# Minibinder design against a Pseudomonas antibiotic biosynthesis monooxygenase family protein

Target sequence: MFARVMTIQIQSGKLEEATAVYRDYVLPVARQQKGFVSALLLTDARTGKAVSTTVWETEANQNADAANGYIQRELARIGTLIVTPPTQEAFEVSVHTYS

Starting minibinder, 94 residues: SNAGGIPTPRQRADHRYFARQTEDLIAHIRSVELSPDEIREYREVVIAFFRMAAGFSPADTSREALAYAERAKAARTSEELVAFLEILLPLLRR

Co-folded model of the target and the binder:
């Protein structure tokens, strides 16, 4: 399994709106993609920092999702809500569990 | 300082990120046939990209990017969308 981690600094007072964009647009679209496993959005209301982790079954599934224009659509929807462009990192998932 | 023309190191890093996203979007639009609804959606994306570039740029580049955001409202075809994105790339690479 492979993960993309996005780190995002949200503008003051925009965290609820950014969370709603993630819940109502980003997540439903990601769940429809081939090889989607799980997603997690972490937020810190004191700093406005957000971290998004999306997990795919294969590296090929992750790469295909990155090539279909969805990242650019997401970026356009959050563009007025962020302080700087997101940073992103890719990882292989070594341990993945649910309770 | 943002003295109107020279990007800071942070602005250059932001511009490299947006340039990559712009190139990927051009490649995507060229690889598919867009419906009228998708053209409208990607027109809004192109407008948003010029506005974000303006927000992460020195004042002279910012003013120019905002002017292109207004002009991009007239785009009606995939070819026009790509043409605007190809204008954006040099702005991000100054």
């Amino acid at each position: 399994m492979f993960a993309r981690v996005m780190t995002i600094q949200i503008q003051s007072g925009k965290l609820e709106e950014a969370t709603a964009v993630y819940r109502d647009y980003v997540l439903p679209v990601a769940r429809q993609q081939k090889g989607f496993v799980s997603a997690l959005l972490l937020t810190d209301a004191r700093t406005g920092k957000a971290v998004s982790t999306t997990v795919w079954e294969t590296e090929a599934n992750q790469n295909a999702d990155a090539a279909n224009g969805y990242i650019q659509r997401e970026l356009a929807r959050i563009g007025t809500l962020i302080v700087t462009p997101p940073t992103q990192e890719a990882f292989e998932v070594s341990v993945h569990t649910y309770s | 300082s943002n003295a109107g023309g020279i990007p800071t190191p942070r602005q250059r890093a932001d511009h490299r990120y947006f340039a990559r996203q712009t190139e990927d979007l051009i490649a995507h639009i060229r690889s598919v046939e867009l419906s009228p609804d998708e053209i409208r959606e990607y027109r809004e994306v192109v407008i948003a990209f010029f506005r974000m570039a303006a927000g992460f740029s020195p004042a002279d580049t910012s003013r120019e990017a905002l002017a292109y955001a207004e002009r991009a409202k007239a785009a009606r075809t995939s070819e026009e969308l790509v043409a605007f994105l190809e204008i954006l790339l040099p702005l991000l690479r100054r």

## The site

The site combines a largely helical stretch of the target, from N68 to G79, with a loop carrying V83, T84, P85 and P86. Target Q72 and R73 offer polar groups, while target L75, A76 and the prolines provide nonpolar surface. The binder meets them with helices 1 and 2.

All structures and binding effects described here are predicted by computation, and none has been measured. Each mutant is built from and compared with the baseline, the best design so far. Target residues are labelled as such, and all others belong to the binder.

## Helix 1 and its neighbours

The first mutant is Q21A+H28R. In the starting design, Q21 hydrogen-bonds to target Q72, while H28 rests against target N68 and G69 and hydrogen-bonds to the former's backbone. The pair is predicted to be very harmful. The binder can no longer be placed reliably, perhaps because alanine lacks the amide of Q21 or because arginine fits poorly where the ring sat.

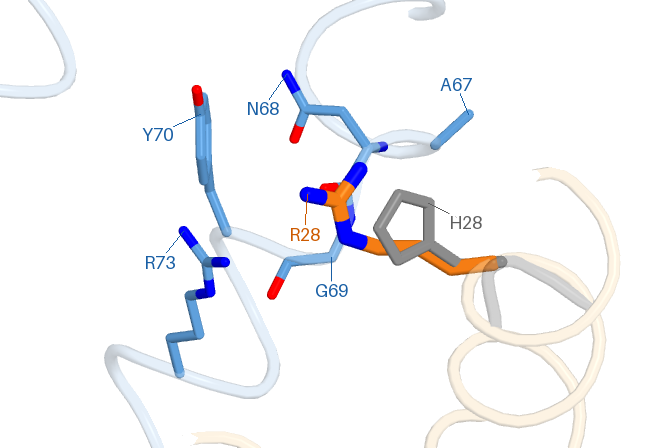
H28R overlaid on the baseline pose near target A67, N68 and G69, with the old side chain gray, the new one orange and target residues blue. The close-ups each come from a single predicted structure, whose polar contacts are dashed; some don't hold up in repeat predictions, and the text doesn't count them.

A13R+D24E+E44D alters the margins: D24 grazes target Q72, and A13 and E44 have no lasting contact. The mutations are predicted to be harmless, with no real gain, and are not kept. E24 brushes target A66 and Q72, R13 and D44 stay free, and Y17 gains contact with target L75. These peripheral positions appear to tolerate some change.

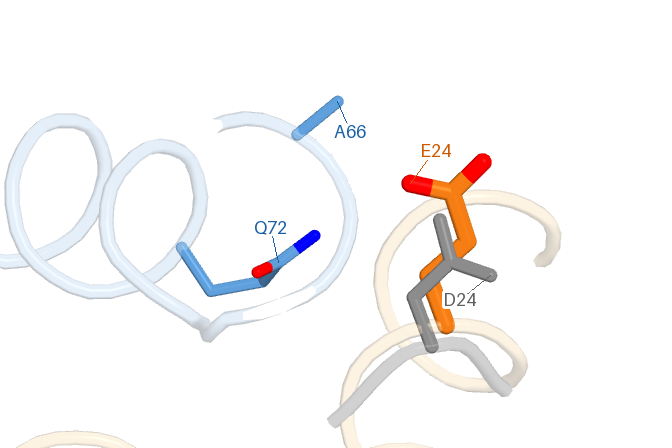
D24E beside target A66 and Q72.

Y17H+F18L+Q21H+E41I replaces residues across the site. Y17 lies on target P85 and P86, F18 on target L75 and P85, Q21 bonds to target Q72, and E41 forms a salt bridge with target R73. The modelled interface deteriorates sharply, leaving no dependable binding position. Losing nonpolar surface and a charge pair together may be too much.

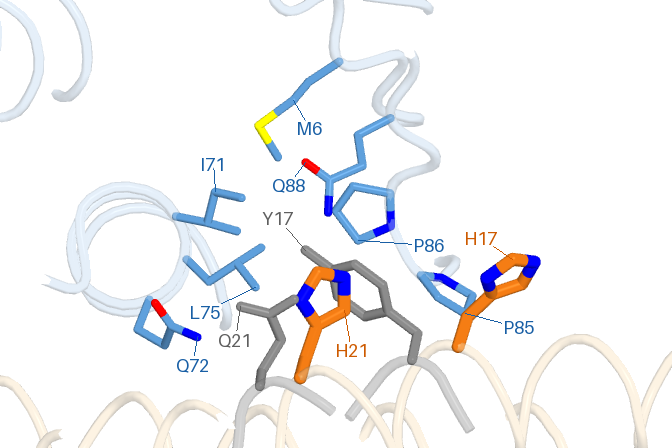
Q21H and Y17H near target Q72, L75, P85 and P86.

In Q21Y+D24L+E41Q+F56M, the original Q21 and D24 face target Q72, E41 pairs with target R73, and F56 covers target V83, T84 and P85. This set is predicted to be strongly harmful. Its placement is too uncertain to show contacts, though added bulk at 21 and the missing charge at 41 are plausible causes.

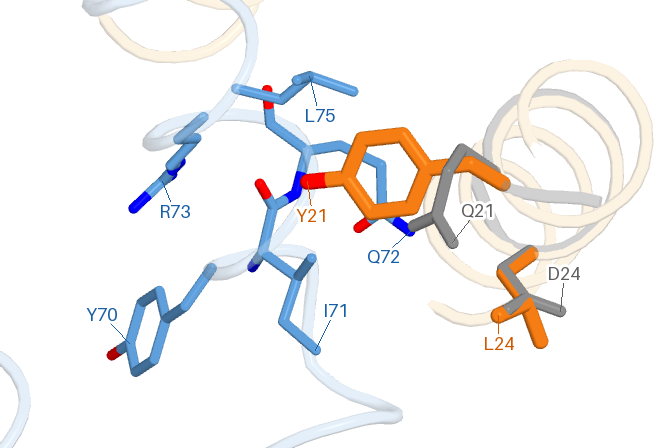
Q21Y and D24L overlaid on the baseline pose near target I71, Q72 and L75.

## The target's proline loop

Y17F+H28N+F56H changes the rings lying against target P85 and P86 (Y17), target N68 and G69 (H28), and target V83 to P85 (F56). The modelled interface deteriorates greatly. F17 keeps the prolines and adds target L75, but N28 and H56 make only glancing contacts. The E41 salt bridge and the contact of F18 with target L75 also disappear, suggesting a generally looser fit.

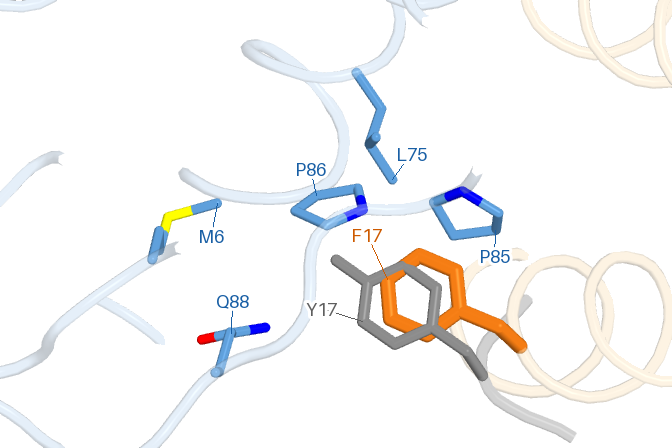
Y17F beside target L75, P85 and P86.

Next is D14W+H28S+Y42L+G55R. D14 touches target P85, H28 meets target N68 and G69, Y42 leans on target R73, and G55 has no steady partner. The combination is predicted to be helpful and becomes the baseline. W14 spreads along target I82 to P86 and hydrogen-bonds to the backbone of target V83. S28 bonds to the backbone of target A67, L42 stays on target R73, and R55 skims target Q11 and T80. Meanwhile, F18 gives up target P85 and F56 gives up target V83. Tryptophan's broad ring and NH donor plausibly suit this loop, although its effect is not isolated.

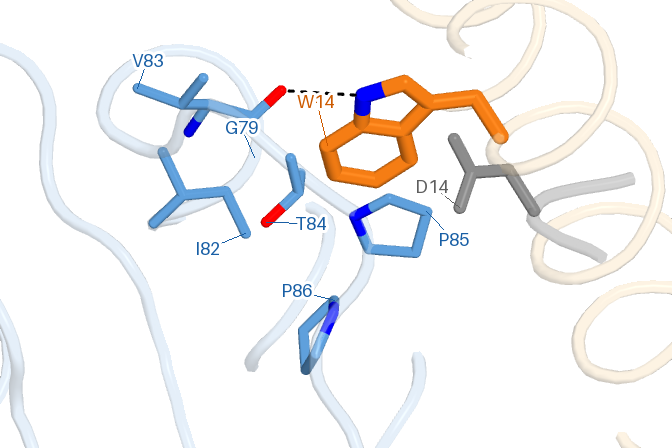
D14W alongside target I82, V83, T84, P85 and P86.

Y17Q+V45A acts on both helices. Y17 now contacts target L75 as well as the prolines, and V45 sits against target Q72, R73 and A76. The result is a severe deterioration of the modelled interface, with no trustworthy arrangement of the partners. Both mutations remove nonpolar surface that probably helps seat the binder.

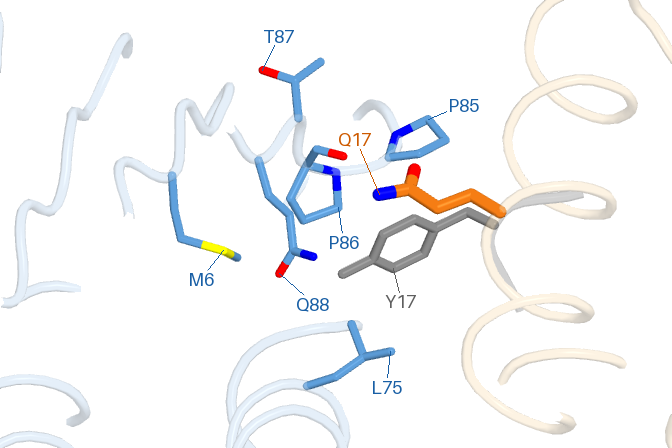
Y17Q overlaid on the baseline pose near target L75, P85 and P86.

F56H+D60R changes F56, which now only brushes target G79 and I82, and D60, a helix 3 residue with no regular target contact. The modelled interface improves, and both mutations are carried forward. Neither new residue steadily touches the target, so contacts do not explain the gain. F56H also appeared in a harmful set, a reminder that a group's outcome need not apply to each member.

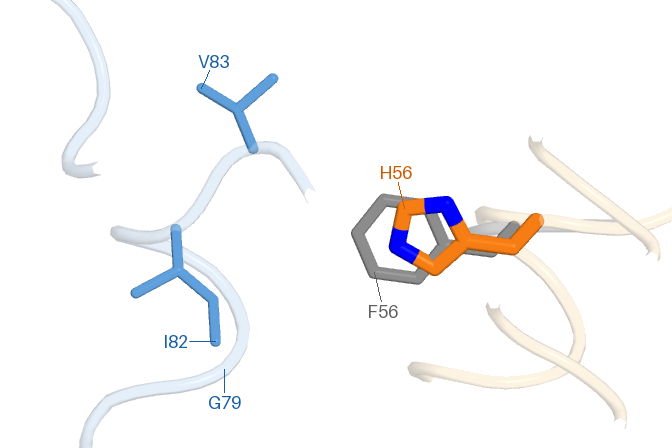
F56H near target G79, I82 and V83.

In A13L+Y17F+Q21K+M52E, the outgoing A13 grazes target P85, Y17 covers target L75 and the prolines, Q21 meets target Q72 and L75, and M52 lies on target L75 and G79. The mutations are predicted to be highly harmful. No reliable complex emerges, possibly because charges at 21 and 52 are costly to bury beside a leucine.

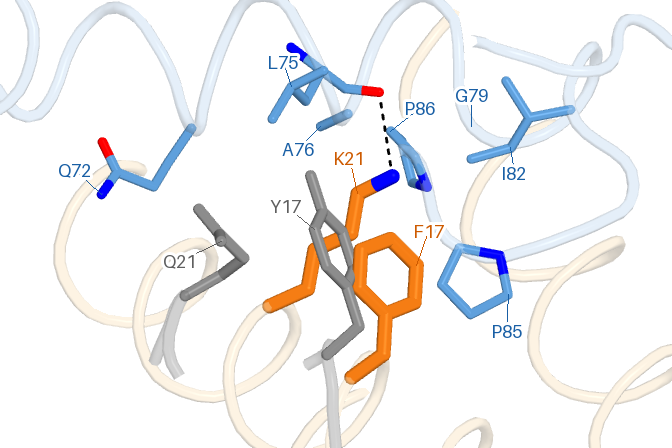
Y17F and Q21K near target Q72, L75, P85 and P86.

## The target helix from Q72 to T80

Y17F+E41I+L42V+V45A combines the change beside the target prolines with mutations of E41, L42 and V45, which all touch target R73. Here the modelled interface deteriorates markedly. I41 and A45 still reach that arginine, but the salt bridge is gone, V42 only skims target N68, and W14 loses its hydrogen bond. New backbone bonds from R10 and R55 apparently cannot compensate.

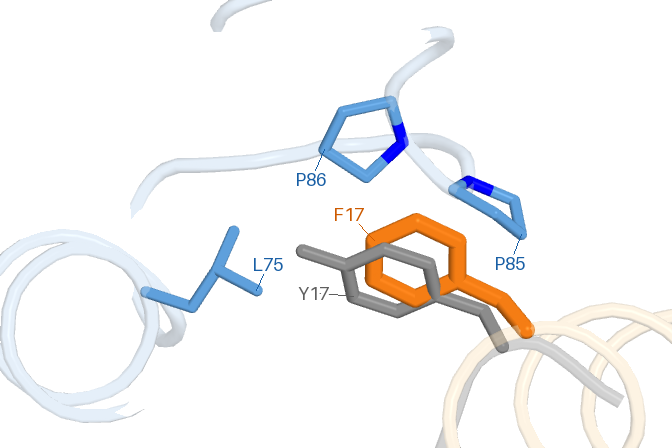
Y17F with target L75, P85 and P86.

V45L+A48F+M52F enlarges the face of helix 2, where V45 touches target R73 and A76, A48 touches target A76, and M52 touches target L75 and G79. This is predicted to be very harmful. L45 reaches target Q72 and R73, F48 target L75 and A76, and F52 target G79 and T80. However, Q21 loses target L75 and L42 loses target R73, so the bulk may wedge the binder out of position.

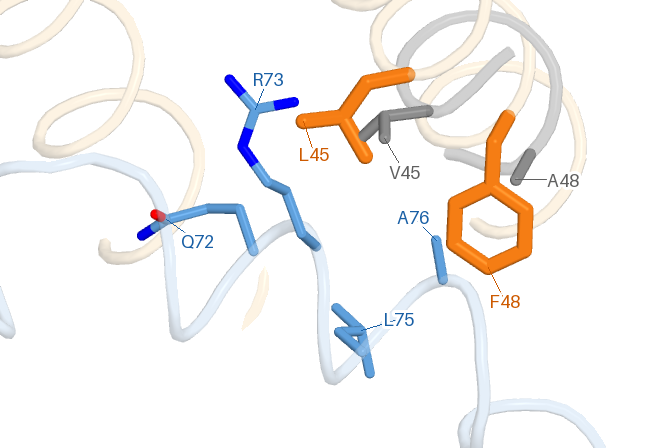
V45L and A48F against target Q72, R73, L75 and A76.

Y17F+Q21A+L42F replaces Y17 on target L75 and the prolines, Q21 on target Q72 and L75, and L42 on target R73. A large deterioration of the modelled interface follows. Both phenylalanines keep their predecessors' partners, whereas A21 has only a backbone hydrogen bond to target Q72. Losing the glutamine side chain is a likely cause, though the tyrosine hydroxyl may matter too.

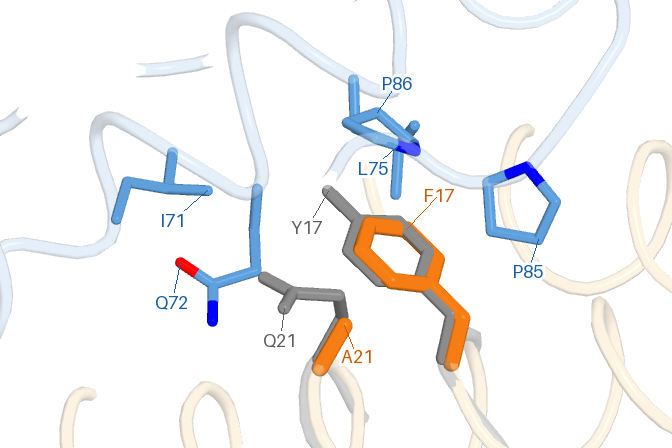
Y17F and Q21A near target Q72, L75, P85 and P86.

A13R+S35T+M52L involves A13 at the edge of target P85, the non-contacting loop residue S35, and M52 on target L75 and G79. These mutations are predicted to be helpful and join the baseline. R13 remains marginal, T35 stays free, and L52 keeps only target G79. Elsewhere, R10 gains a hydrogen bond to the backbone of target V83 and W14 loses target P86. Leucine may fit this shallow surface more neatly, but the contacts give no clear explanation.

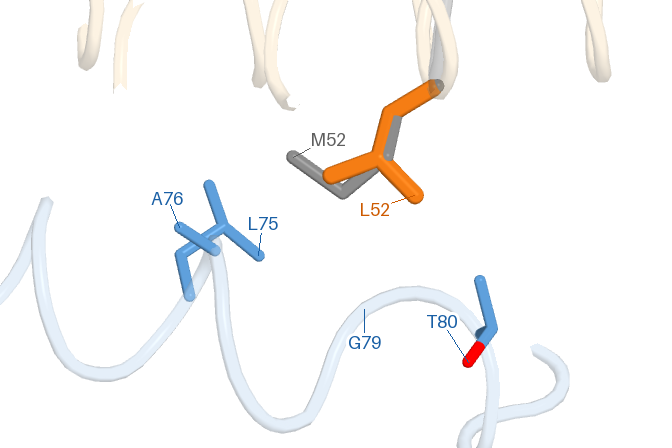
M52L near target L75, A76, G79 and T80.

## Around target Q72, R73 and L75

In R13M+Q21M+S28L+F49Y, the original R13 skims target P85, S28 now rests on target N68, and Q21 and F49 both meet target Q72 and L75. The modelled interface deteriorates badly. Yet M13 settles on target T84 and P85, and Y49 adds target A76 and a hydrogen bond to the backbone of target Q72. These additions may not repay the lost Q21 hydrogen bond or the cost of burying a hydroxyl.

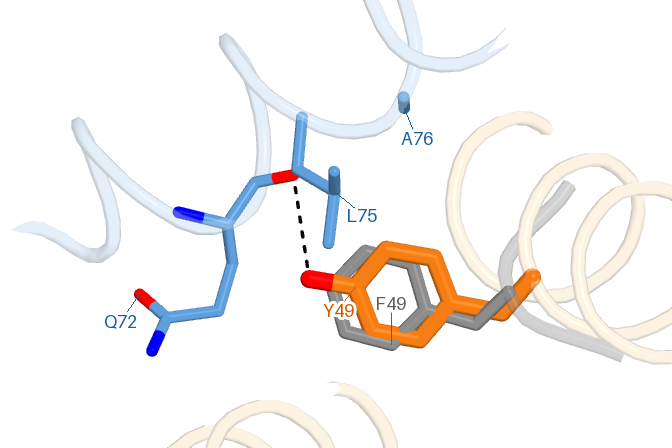
F49Y beside target Q72, L75 and A76.

F49K+L52P replaces the ring on target Q72 and L75 and the leucine on target G79. The pair is predicted to be severely harmful, and the binder's position becomes uncertain. Lysine probably brings charge into a nonpolar contact, while proline, lacking a backbone NH, is likely to distort helix 2.

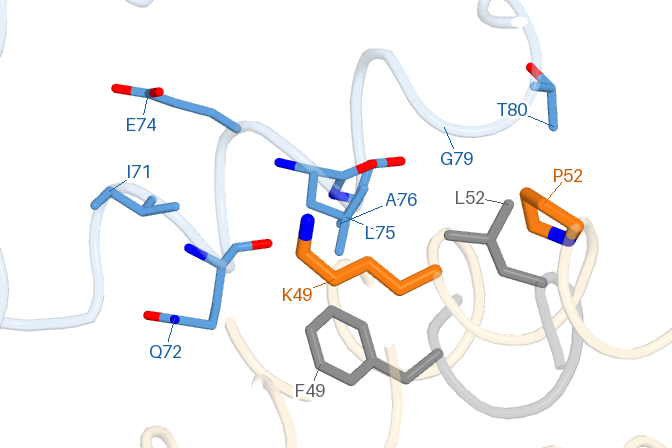
F49K and L52P overlaid on the baseline pose near target Q72, L75, A76 and G79.

E41D+L42I+L52F makes conservative changes to E41 and L42, partners of target R73, and enlarges L52 opposite target G79. The modelled interface deteriorates steeply. D41 and I42 scarcely reach the arginine, while F52 covers target A76, G79 and T80. Aspartate keeps the charge but may be too short for the salt bridge, and the new ring could also shift the helix.

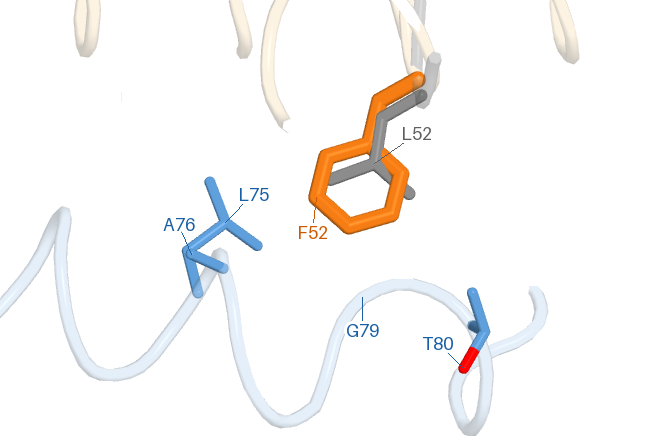
L52F near target A76, G79 and T80.

With R13L+Y17F+F18Y+Q21L, all the changes lie in helix 1. R13 borders target P85, and Y17, F18 and Q21 share target L75, with Q21 also bonding to target Q72. The set is predicted to be very harmful. L13 meets target P85 and the rings keep their partners. L21 trades target L75 for target I71 and hydrogen-bonds to target Q72 only through backbone, again suggesting a role for the glutamine amide.

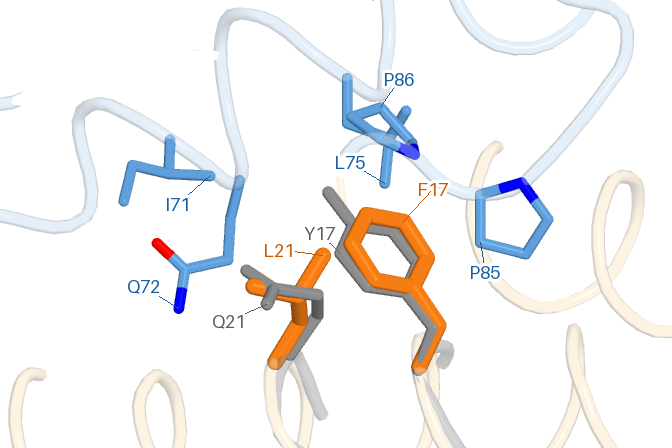
Y17F and Q21L near target I71, Q72, L75, P85 and P86.

L25F+F49L exchanges the side chains of L25, on target Q72, and F49, on target Q72 and L75. The swap is predicted to be harmful, though less so than the preceding mutant. F25 keeps target Q72, while L49 retains only target L75. A ring at 25 seems not to replace one that spans both residues from 49.

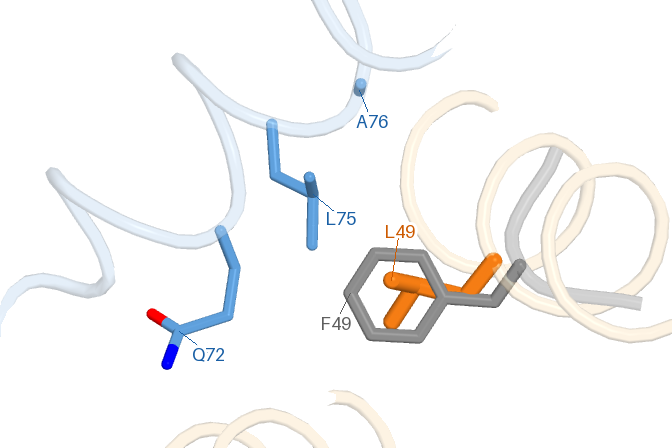
F49L beside target Q72, L75 and A76.

D24H+E41Q+F49V+L52Y alters a light contact with target Q72 (D24), the salt bridge (E41), and the cover over target Q72, L75 and G79 (F49 and L52). The modelled interface deteriorates drastically, with no credible placement. A missing charge, a gap at 49 and crowding at 52 could each contribute.

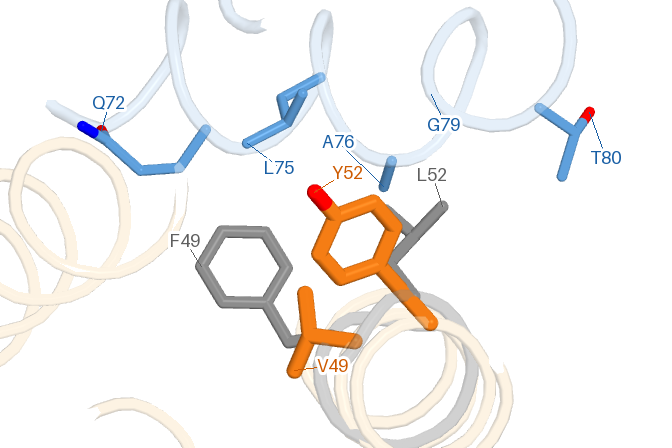
L52Y and F49V overlaid on the baseline pose near target Q72, L75, G79 and T80.

## The whole interface

The best design carries A13R+D14W+H28S+S35T+Y42L+M52L+G55R+F56H+D60R. Its modelled interface improves greatly on the start and is predicted with confidence.

Final sequence: SNAGGIPTPRQRRWHRYFARQTEDLIASIRSVELTPDEIRELREVVIAFFRLAARHSPARTSREALAYAERAKAARTSEELVAFLEILLPLLRR

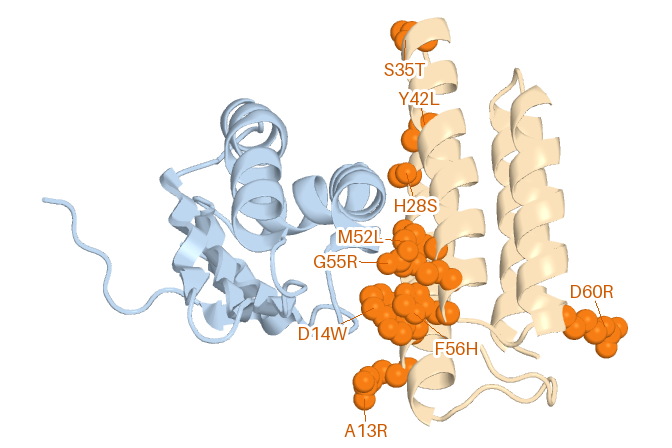
The final complex, with the target pale blue, the binder pale orange and side chains that differ from the start as orange spheres.

Because every mutant combines mutations, preferences at single positions are inferences. Along the target loop from I82 to P86, the predictions favor broad aromatic cover from W14 and Y17, with R10 bonding to the backbone. Around target Q72 and L75, they favor the amide of Q21 among nonpolar F18, L25 and F49. Target R73 is best served by the reach and charge of E41, flanked by L42 and V45. Opposite the small target residues A76 and G79, modest nonpolar side chains such as A48 and L52 fare best. At the edges, a small S28 meets target N68 and R55 meets target T80.

The predictions disfavor every tested set that replaces Y17, Q21, E41, V45 or F49, even conservatively. They also argue against charge beside target L75, proline within helix 2, and aromatic bulk at binder positions 48 and 52.